# Designing a minibinder against a Listeria minor capsid protein

The target is a minor capsid protein from Listeria, possibly only one domain of it. The binder is a minibinder, a small helical protein of 84 residues. Both the complexes and the binding outcomes described here are computed; nothing has been measured, and whether any of these designs really binds is unknown.

Target sequence: MVLFDDSWMDDVRIETIQNYIMSKPELCGVGADIEMVFNIFMDYCKSGYDPNAIPEKLRPYAKIDDENAKLYVRNCSLMVLGKINNMKHIEAGIPGFAWSDSGDIKVCSECKSRNGQMYLYSDPETVWPGVKEGCRCVALPIFEQDLILNNIRDHNKTN

Starting binder sequence: QSEEEEEEEEVRRLKRKVIAMLLYAQSYVFQKKNGNEEALEFENLYDKAENADSKEDLLEIKKSGKKLAREVFKDDDDDIIFLV

In silico complex, binder last:
Amino acid sequence: MVLFDDSWMDDVRIETIQNYIMSKPELCGVGADIEMVFNIFMDYCKSGYDPNAIPEKLRPYAKIDDENAKLYVRNCSLMVLGKINNMKHIEAGIPGFAWSDSGDIKVCSECKSRNGQMYLYSDPETVWPGVKEGCRCVALPIFEQDLILNNIRDHNKTN
Amino acid sequence: QSEEEEEEEEVRRLKRKVIAMLLYAQSYVFQKKNGNEEALEFENLYDKAENADSKEDLLEIKKSGKKLAREVFKDDDDDIIFLV
Repeated sequence: MVLFDDSWMDDVRIETIQNYIMSKPELCGVGADIEMVFNIFMDYCKSGYDPNAIPEKLRPYAKIDDENAKLYVRNCSLMVLGKINNMKHIEAGIPGFAWSDSGDIKVCSECKSRNGQMYLYSDPETVWPGVKEGCRCVALPIFEQDLILNNIRDHNKTN
Repeated sequence: QSEEEEEEEEVRRLKRKVIAMLLYAQSYVFQKKNGNEEALEFENLYDKAENADSKEDLLEIKKSGKKLAREVFKDDDDDIIFLV
């Protein structure tokens, strides 16, 4: 079943952005205008992709240095994108994905170890790439369940 | 099952695949290339694909997406980009 209704994506954005802002004292602390910070993050997540413009926009509403402003808005948007990407795969009936890491030195050892491995969305133990803060990994959709099952079998044999 | 129903289902399946490819490319260019402008170009193609109602439109959008991806990812590791 394919979702053609955009309301669930806005719900994901709202929840993720609200939780993220409340997790950062620089964004929600004393004197912050949380509603304006939220609006700036929401606008960035939906249509703005220039993190260099964000420090100036945030300056009236939060006491945060420029580099953290850019980092936080980018991290938040990646978490949103990761959640939506995986949810769209599931709603499209895609059985699973291959883990695709960012390939740079910032990839943690856990994500690096998962690179190229395949996972079923139907498995309740499956962890999604790109949904934790700082994770820049993405789910590469795999349309053939047998390819996923063969990959899982081969991986289990080497362990 | 009518030919129209089968064609509509084929278009729906193609639409899902094109959208998934564009979302993957958007995420990849954003995270790896710091490619804000390129990420927006993929988002615009995603919007077109979501609103497309014909196989012909979806195939043209897919062609545009592949062309853009080739330009953006030409220096990247092929194993990462072309698993699909």

The site on the target combines a helical face, running from R74 through L78, L81 and N85 to A92, with a strand, V138 to P141. Loops around Y49, D101, S102, R136 and F143 frame it. It is a mixed surface: greasy patches interrupted by polar groups and by charges of both signs.

In the starting model, the binder's helix 1 does most of the work. Y24 hydrogen-bonds to target S100 and packs against V138 and L140, F30 sits on L78, and Q31 meets S102 and R136. From helix 2, N36 reaches the backbone of Y49 and Y46 rests on K88.

## S27→K

In simulations of the complex with the target, the S27→K variant is predicted to bind less favorably than the running best, here the starting design. S27, on helix 1, is a small residue packed against target V138. The model gives lysine no reliable placement, so its new contacts cannot be read. A long, charged side chain probably suits this greasy neighbor poorly. The starting design stays in place.

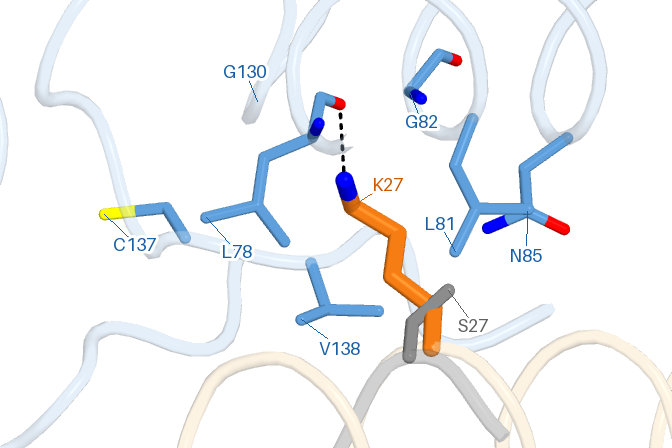
S27→K in close-up, with the old side chain gray, the new one orange and target residues, including L81, N85 and V138, blue. Only one of the repeated predictions is pictured each time, with dashes for its possible hydrogen bonds; the description keeps to bonds found in a majority of the models.

## R16→M

Note: R16→M is expected to strengthen the complex with the target. Residue 16 is on helix 1, where arginine packs on target A92. Methionine keeps that contact and adds G93. An uncharged, flexible side chain probably matches this small, nonpolar patch better than arginine does. The edit is carried forward, and M16 is part of the new running best.

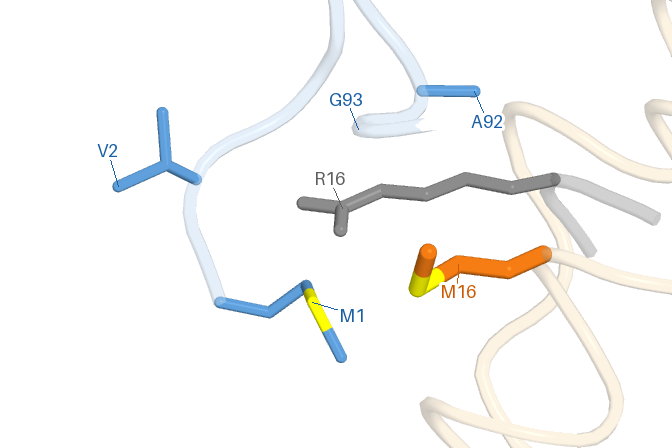
R16→M in close-up, with target residues M1, V2, A92 and G93.

## E50→Y

The short version for E50→Y: likely no change in binding. E50, on helix 2, packs on target F4. Tyrosine turns to E91 instead, packing on it and forming a hydrogen bond. Elsewhere, the binder's F30 loses its packing on R74. The gain and the loss may roughly cancel. The running best keeps E50.

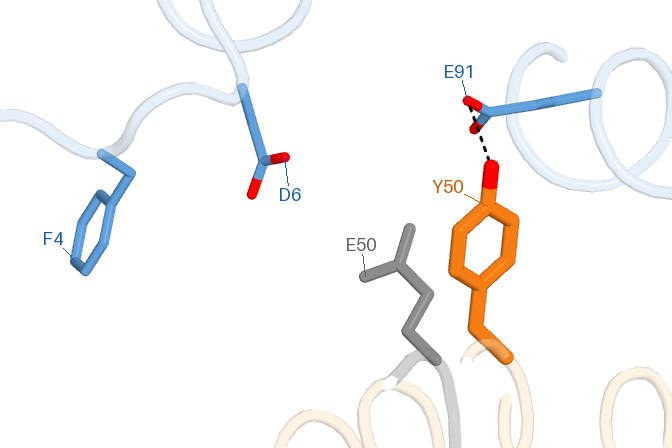
E50→Y in close-up, with target residues F4, D6 and E91.

## Q31→E

In simulations of the complex with the target, the Q31→E variant is predicted to bind far less favorably than the running best. Q31, on helix 1, packs on target R136 and hydrogen-bonds to it through its own backbone. With glutamate, the model no longer places this residue with confidence. Opposite charges should attract, so the nearby arginine does not explain the predicted loss, and the contacts offer no other reason. Q31 stays.

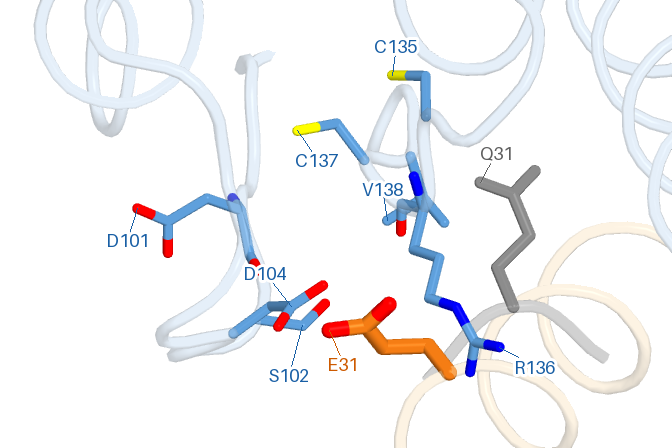
Q31→E in close-up, with target residues including D101, S102, D104 and R136.

## A20→M, Y28→W and L40→M

Note: A20→M, Y28→W and L40→M together are expected to weaken the complex with the target severely. On helix 1, A20 packs on target P141 and F143, while Y28 has no lasting contact; on helix 2, L40 packs on Y49. None of the three replacements is placed reliably. All add or redistribute bulk, which may crowd the interface, but the variant cannot show which edit is responsible. None is kept.

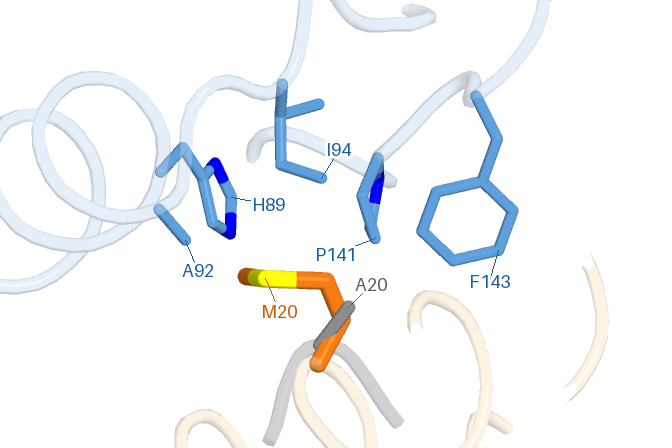
A20→M in close-up, with target residues H89, A92, I94, P141 and F143.

## A20→G

The short version for A20→G: likely much better binding. This edit tests position 20 alone. Alanine's packing on target P141 and F143 gives way to only light contact with those residues, H89 and I94. Meanwhile, the binder's Q26 gains a hydrogen bond to N85, and F30 loses its packing on R74. Removing the side chain probably lets helix 1 settle more comfortably against the target. G20 joins M16 in the new running best.

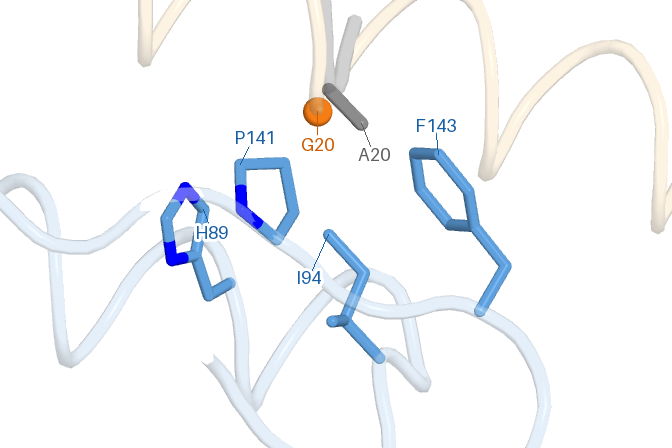
A20→G in close-up, with target residues H89, I94, P141 and F143.

## N36→A, E43→D and R70→I

In simulations of the complex with the target, the N36→A, E43→D, R70→I variant is predicted to bind about as favorably as the running best. On helix 2, N36 hydrogen-bonds to target Y44 and to the backbone of G48 and Y49; alanine keeps only the packing on Y49. Also on helix 2, E43 touches nothing steadily, but D43 forms a salt bridge with K88. Residue 70, on helix 3, has no steady contact either way. The new salt bridge may offset the lost hydrogen bonds. The running best is unchanged.

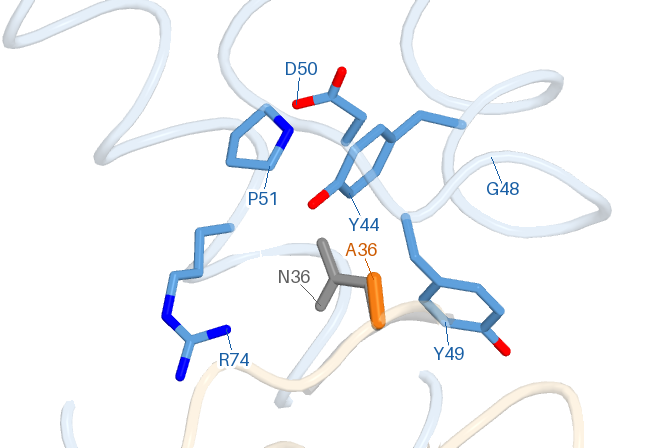
N36→A in close-up, with target residues including Y44, G48, Y49 and R74.

## S27→F, F30→W and N51→D

Note: S27→F, F30→W and N51→D together are expected to weaken the complex with the target severely. On helix 1, S27 now hydrogen-bonds to target N85 as well as packing on V138. Phenylalanine gives up that bond for broader packing on G82, N85, G130 and V138. W30 keeps L78 and L81 but loses S77 and the backbone hydrogen bond to R74. Residue 51, on helix 2, has no steady contact before or after. Q26 also loses its bond to N85, although L23 gains one through its backbone. Extra bulk probably costs more here than its packing returns, but the edits are not separated. All three are dropped.

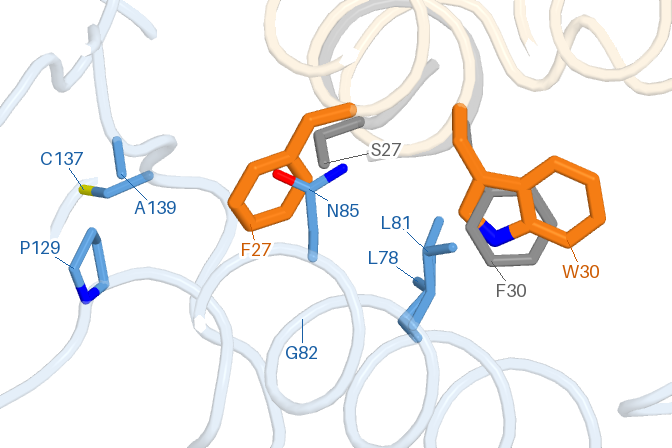
S27→F and F30→W in close-up, with target residues including L78, L81, G82 and N85.

## M21→F, K32→E and F82→K

The short version for M21→F, K32→E and F82→K: likely no change in binding. M21, on helix 1, grazes target P141 and F143, and F21 loses even that. K32, also on helix 1, hydrogen-bonds to the backbone of D101 and packs on S102; E32 only brushes S102. Residue 82, on helix 4, has no steady contact in either form. Q31 loses packing on L78 and N36 on Y49, while L83 gains packing on L140. That gain may be partial compensation. The running best stands.

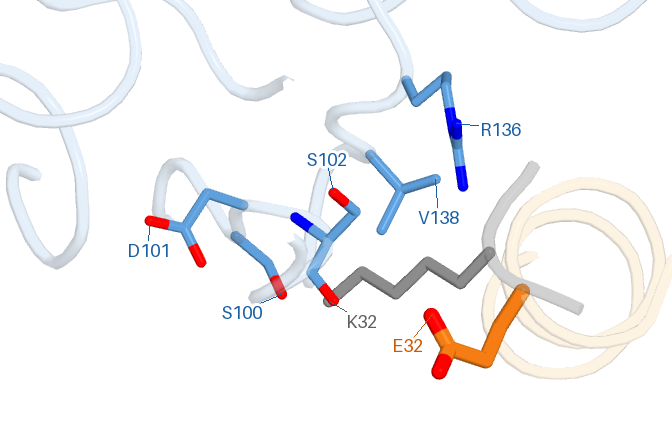
K32→E in close-up, with target residues S100, D101, S102, R136 and V138.

## Y24→A

In simulations of the complex with the target, the Y24→A variant is predicted to bind about as favorably as the running best. Y24, on helix 1, packs along the target strand from V138 to P141, and alanine touches the same stretch only lightly. Packing by Q31 on L78 and by N36 on Y49 also disappears. In return, L23 gains a backbone hydrogen bond to N85 and Q31 one to S102, which may make up the difference. Y24 remains.

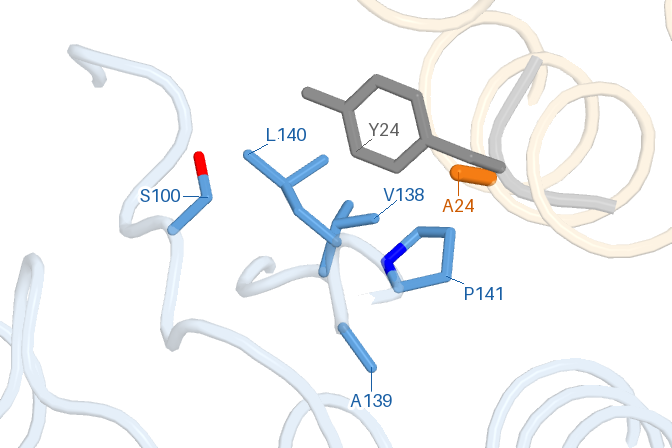
Y24→A in close-up, with target residues S100, V138, A139, L140 and P141.

## S27→I, Q31→T and K32→Y

Note: S27→I, Q31→T and K32→Y together are expected to weaken the complex with the target severely. All three lie on helix 1. S27 hydrogen-bonds to target N85, Q31 packs on L78, R136 and V138, and K32 bonds to the backbone of D101. The model places none of the replacements reliably. Isoleucine cannot replace serine's side-chain hydrogen bond, a plausible part of the loss, but the blame cannot be divided. The running best is retained.

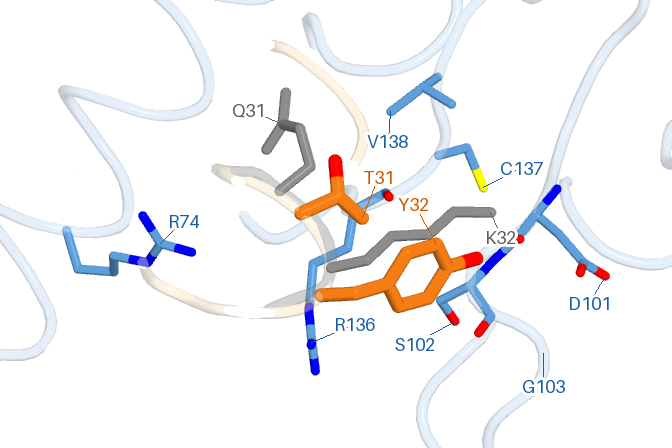
Q31→T and K32→Y, laid onto the earlier design's pose, with target residues including R74, D101, S102 and R136.

## L40→H

The short version for L40→H: likely no change in binding. L40, on helix 2, only skims target S47. Histidine packs on both S47 and Y49, yet this added contact brings no predicted gain, perhaps because the position lies at the edge of the interface. L40 is kept.

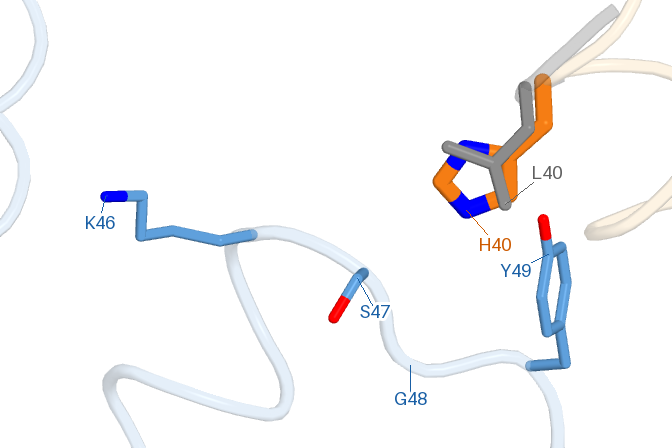
L40→H in close-up, with target residues K46, S47, G48 and Y49.

## M21→K, Q31→A and E50→K

In simulations of the complex with the target, the M21→K, Q31→A, E50→K variant is predicted to bind more favorably than the running best. On helix 1, K21 packs on target F143, which M21 only grazed. A31 still packs on R136, but its backbone hydrogen bond moves from R136 to R74. On helix 2, E50 sits near the like-charged E91, whereas K50 forms a salt bridge with D6. Reversing the charge probably suits this acidic corner, though the three edits share any credit. All are carried forward.

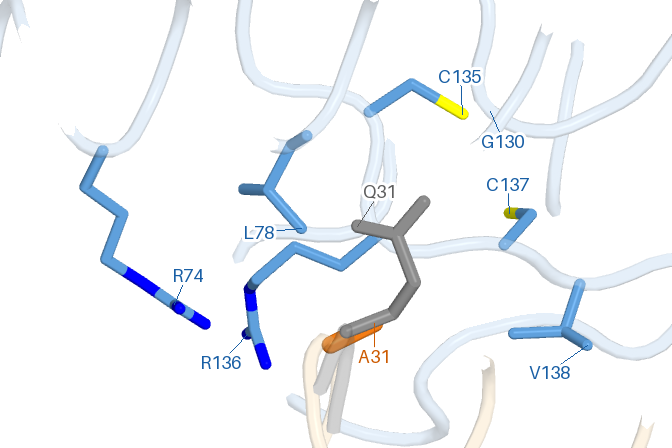
Q31→A in close-up, with target residues including R74, L78, R136 and V138.

## N36→P

Note: N36→P is expected to leave the complex with the target about unchanged. N36, on helix 2, hydrogen-bonds to the backbone of target Y49. Proline cannot make that side-chain bond and barely meets Y49, but nearby N34 gains packing on R74, which may compensate. N36 stays.

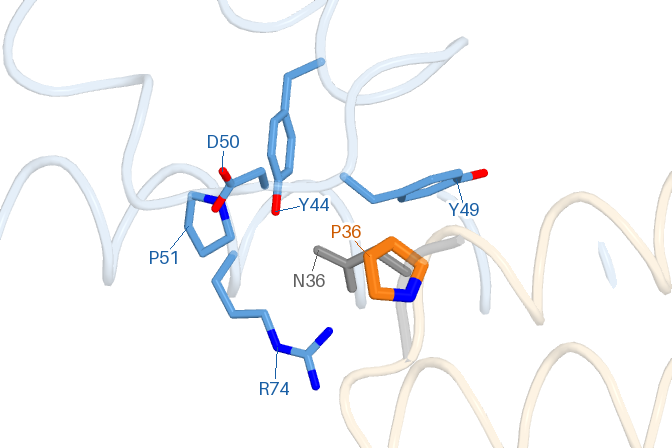
N36→P in close-up, with target residues Y44, Y49, D50, P51 and R74.

## Q26→N

The short version for Q26→N: likely no change in binding. Both side chains, on helix 1, hydrogen-bond to target N85. They carry the same amide group and differ only in length, so the similar prediction is unsurprising. Q26 remains.

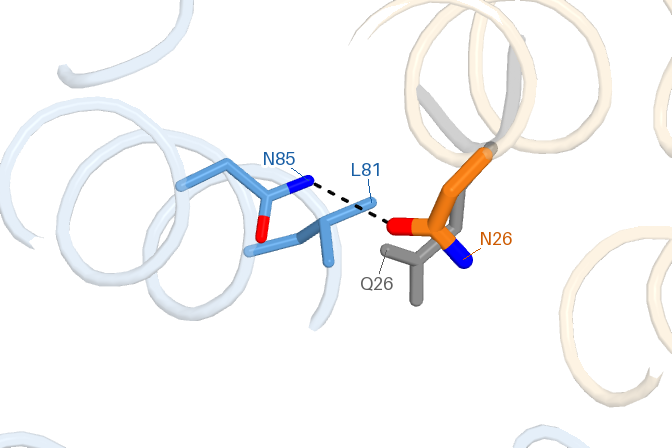
Q26→N in close-up, with target residues L81 and N85.

## G20→K, Y24→L and S27→F

In simulations of the complex with the target, the G20→K, Y24→L, S27→F variant is predicted to bind far less favorably than the running best. All three edits sit on helix 1. G20 lies lightly against target H89, I94, P141 and F143; Y24 hydrogen-bonds to S100 and packs on the strand; S27 bonds to N85. No replacement is placed reliably. Lysine restores bulk where glycine leaves room, a likely problem, but the edits cannot be separated. None is adopted.

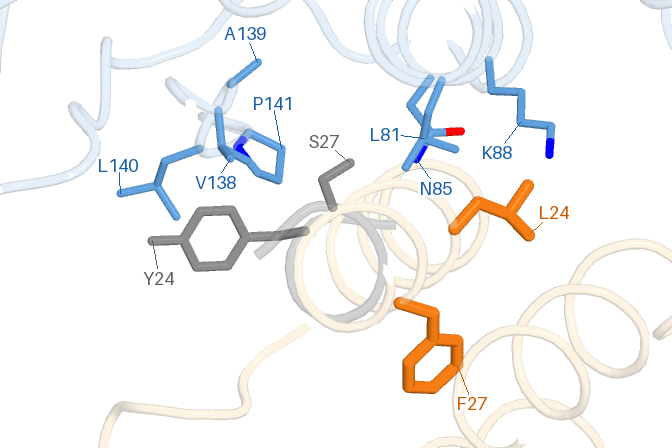
Y24→L and S27→F, laid onto the earlier design's pose, with target residues including N85, K88, V138 and L140.

## The best design

The overall best is the variant carrying R16→M, A20→G, M21→K, Q31→A and E50→K. It is predicted to bind far more favorably than the starting design, through a confidently modeled interface.

Final binder sequence: QSEEEEEEEEVRRLKMKVIGKLLYAQSYVFAKKNGNEEALEFENLYDKAKNADSKEDLLEIKKSGKKLAREVFKDDDDDIIFLV

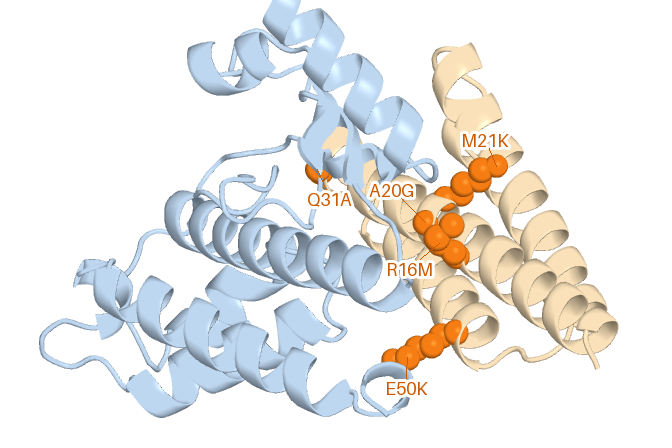
The whole final complex, with the target pale blue, the binder pale orange and the side chains that differ from the start as orange spheres.

## What this target wants from a binder

The predictions favor a closely fitting helix 1. Position 20 should be tiny: glycine is favored on its own, while both variants with larger replacements fare badly, albeit alongside other edits. Position 27 wants a small polar residue such as serine, able to bond to N85 beside V138. Lysine alone is disfavored there, and phenylalanine and isoleucine appear only in losing combinations. Position 16 favors uncharged methionine against A92 and G93.

F30 covers S77, L78 and L81, and its one replacement, tryptophan, comes in a losing group. Y24 makes extensive contacts, yet alanine is predicted to do about as well, so contact alone is a poor guide to importance. An amide at position 26 serves N85 at either length tried.

Charge needs local judgment. Lysine at position 50 can pair with D6, and R13 pairs with E144 in the final model. At position 31, glutamate is strongly disfavored despite nearby R136, while alanine is tolerated within an improved combination. Positions 36 and 40 look forgiving, at least to the single edits tried. Above all, the predictions favor avoiding added bulk in the tight parts of helix 1 merely to gain contacts.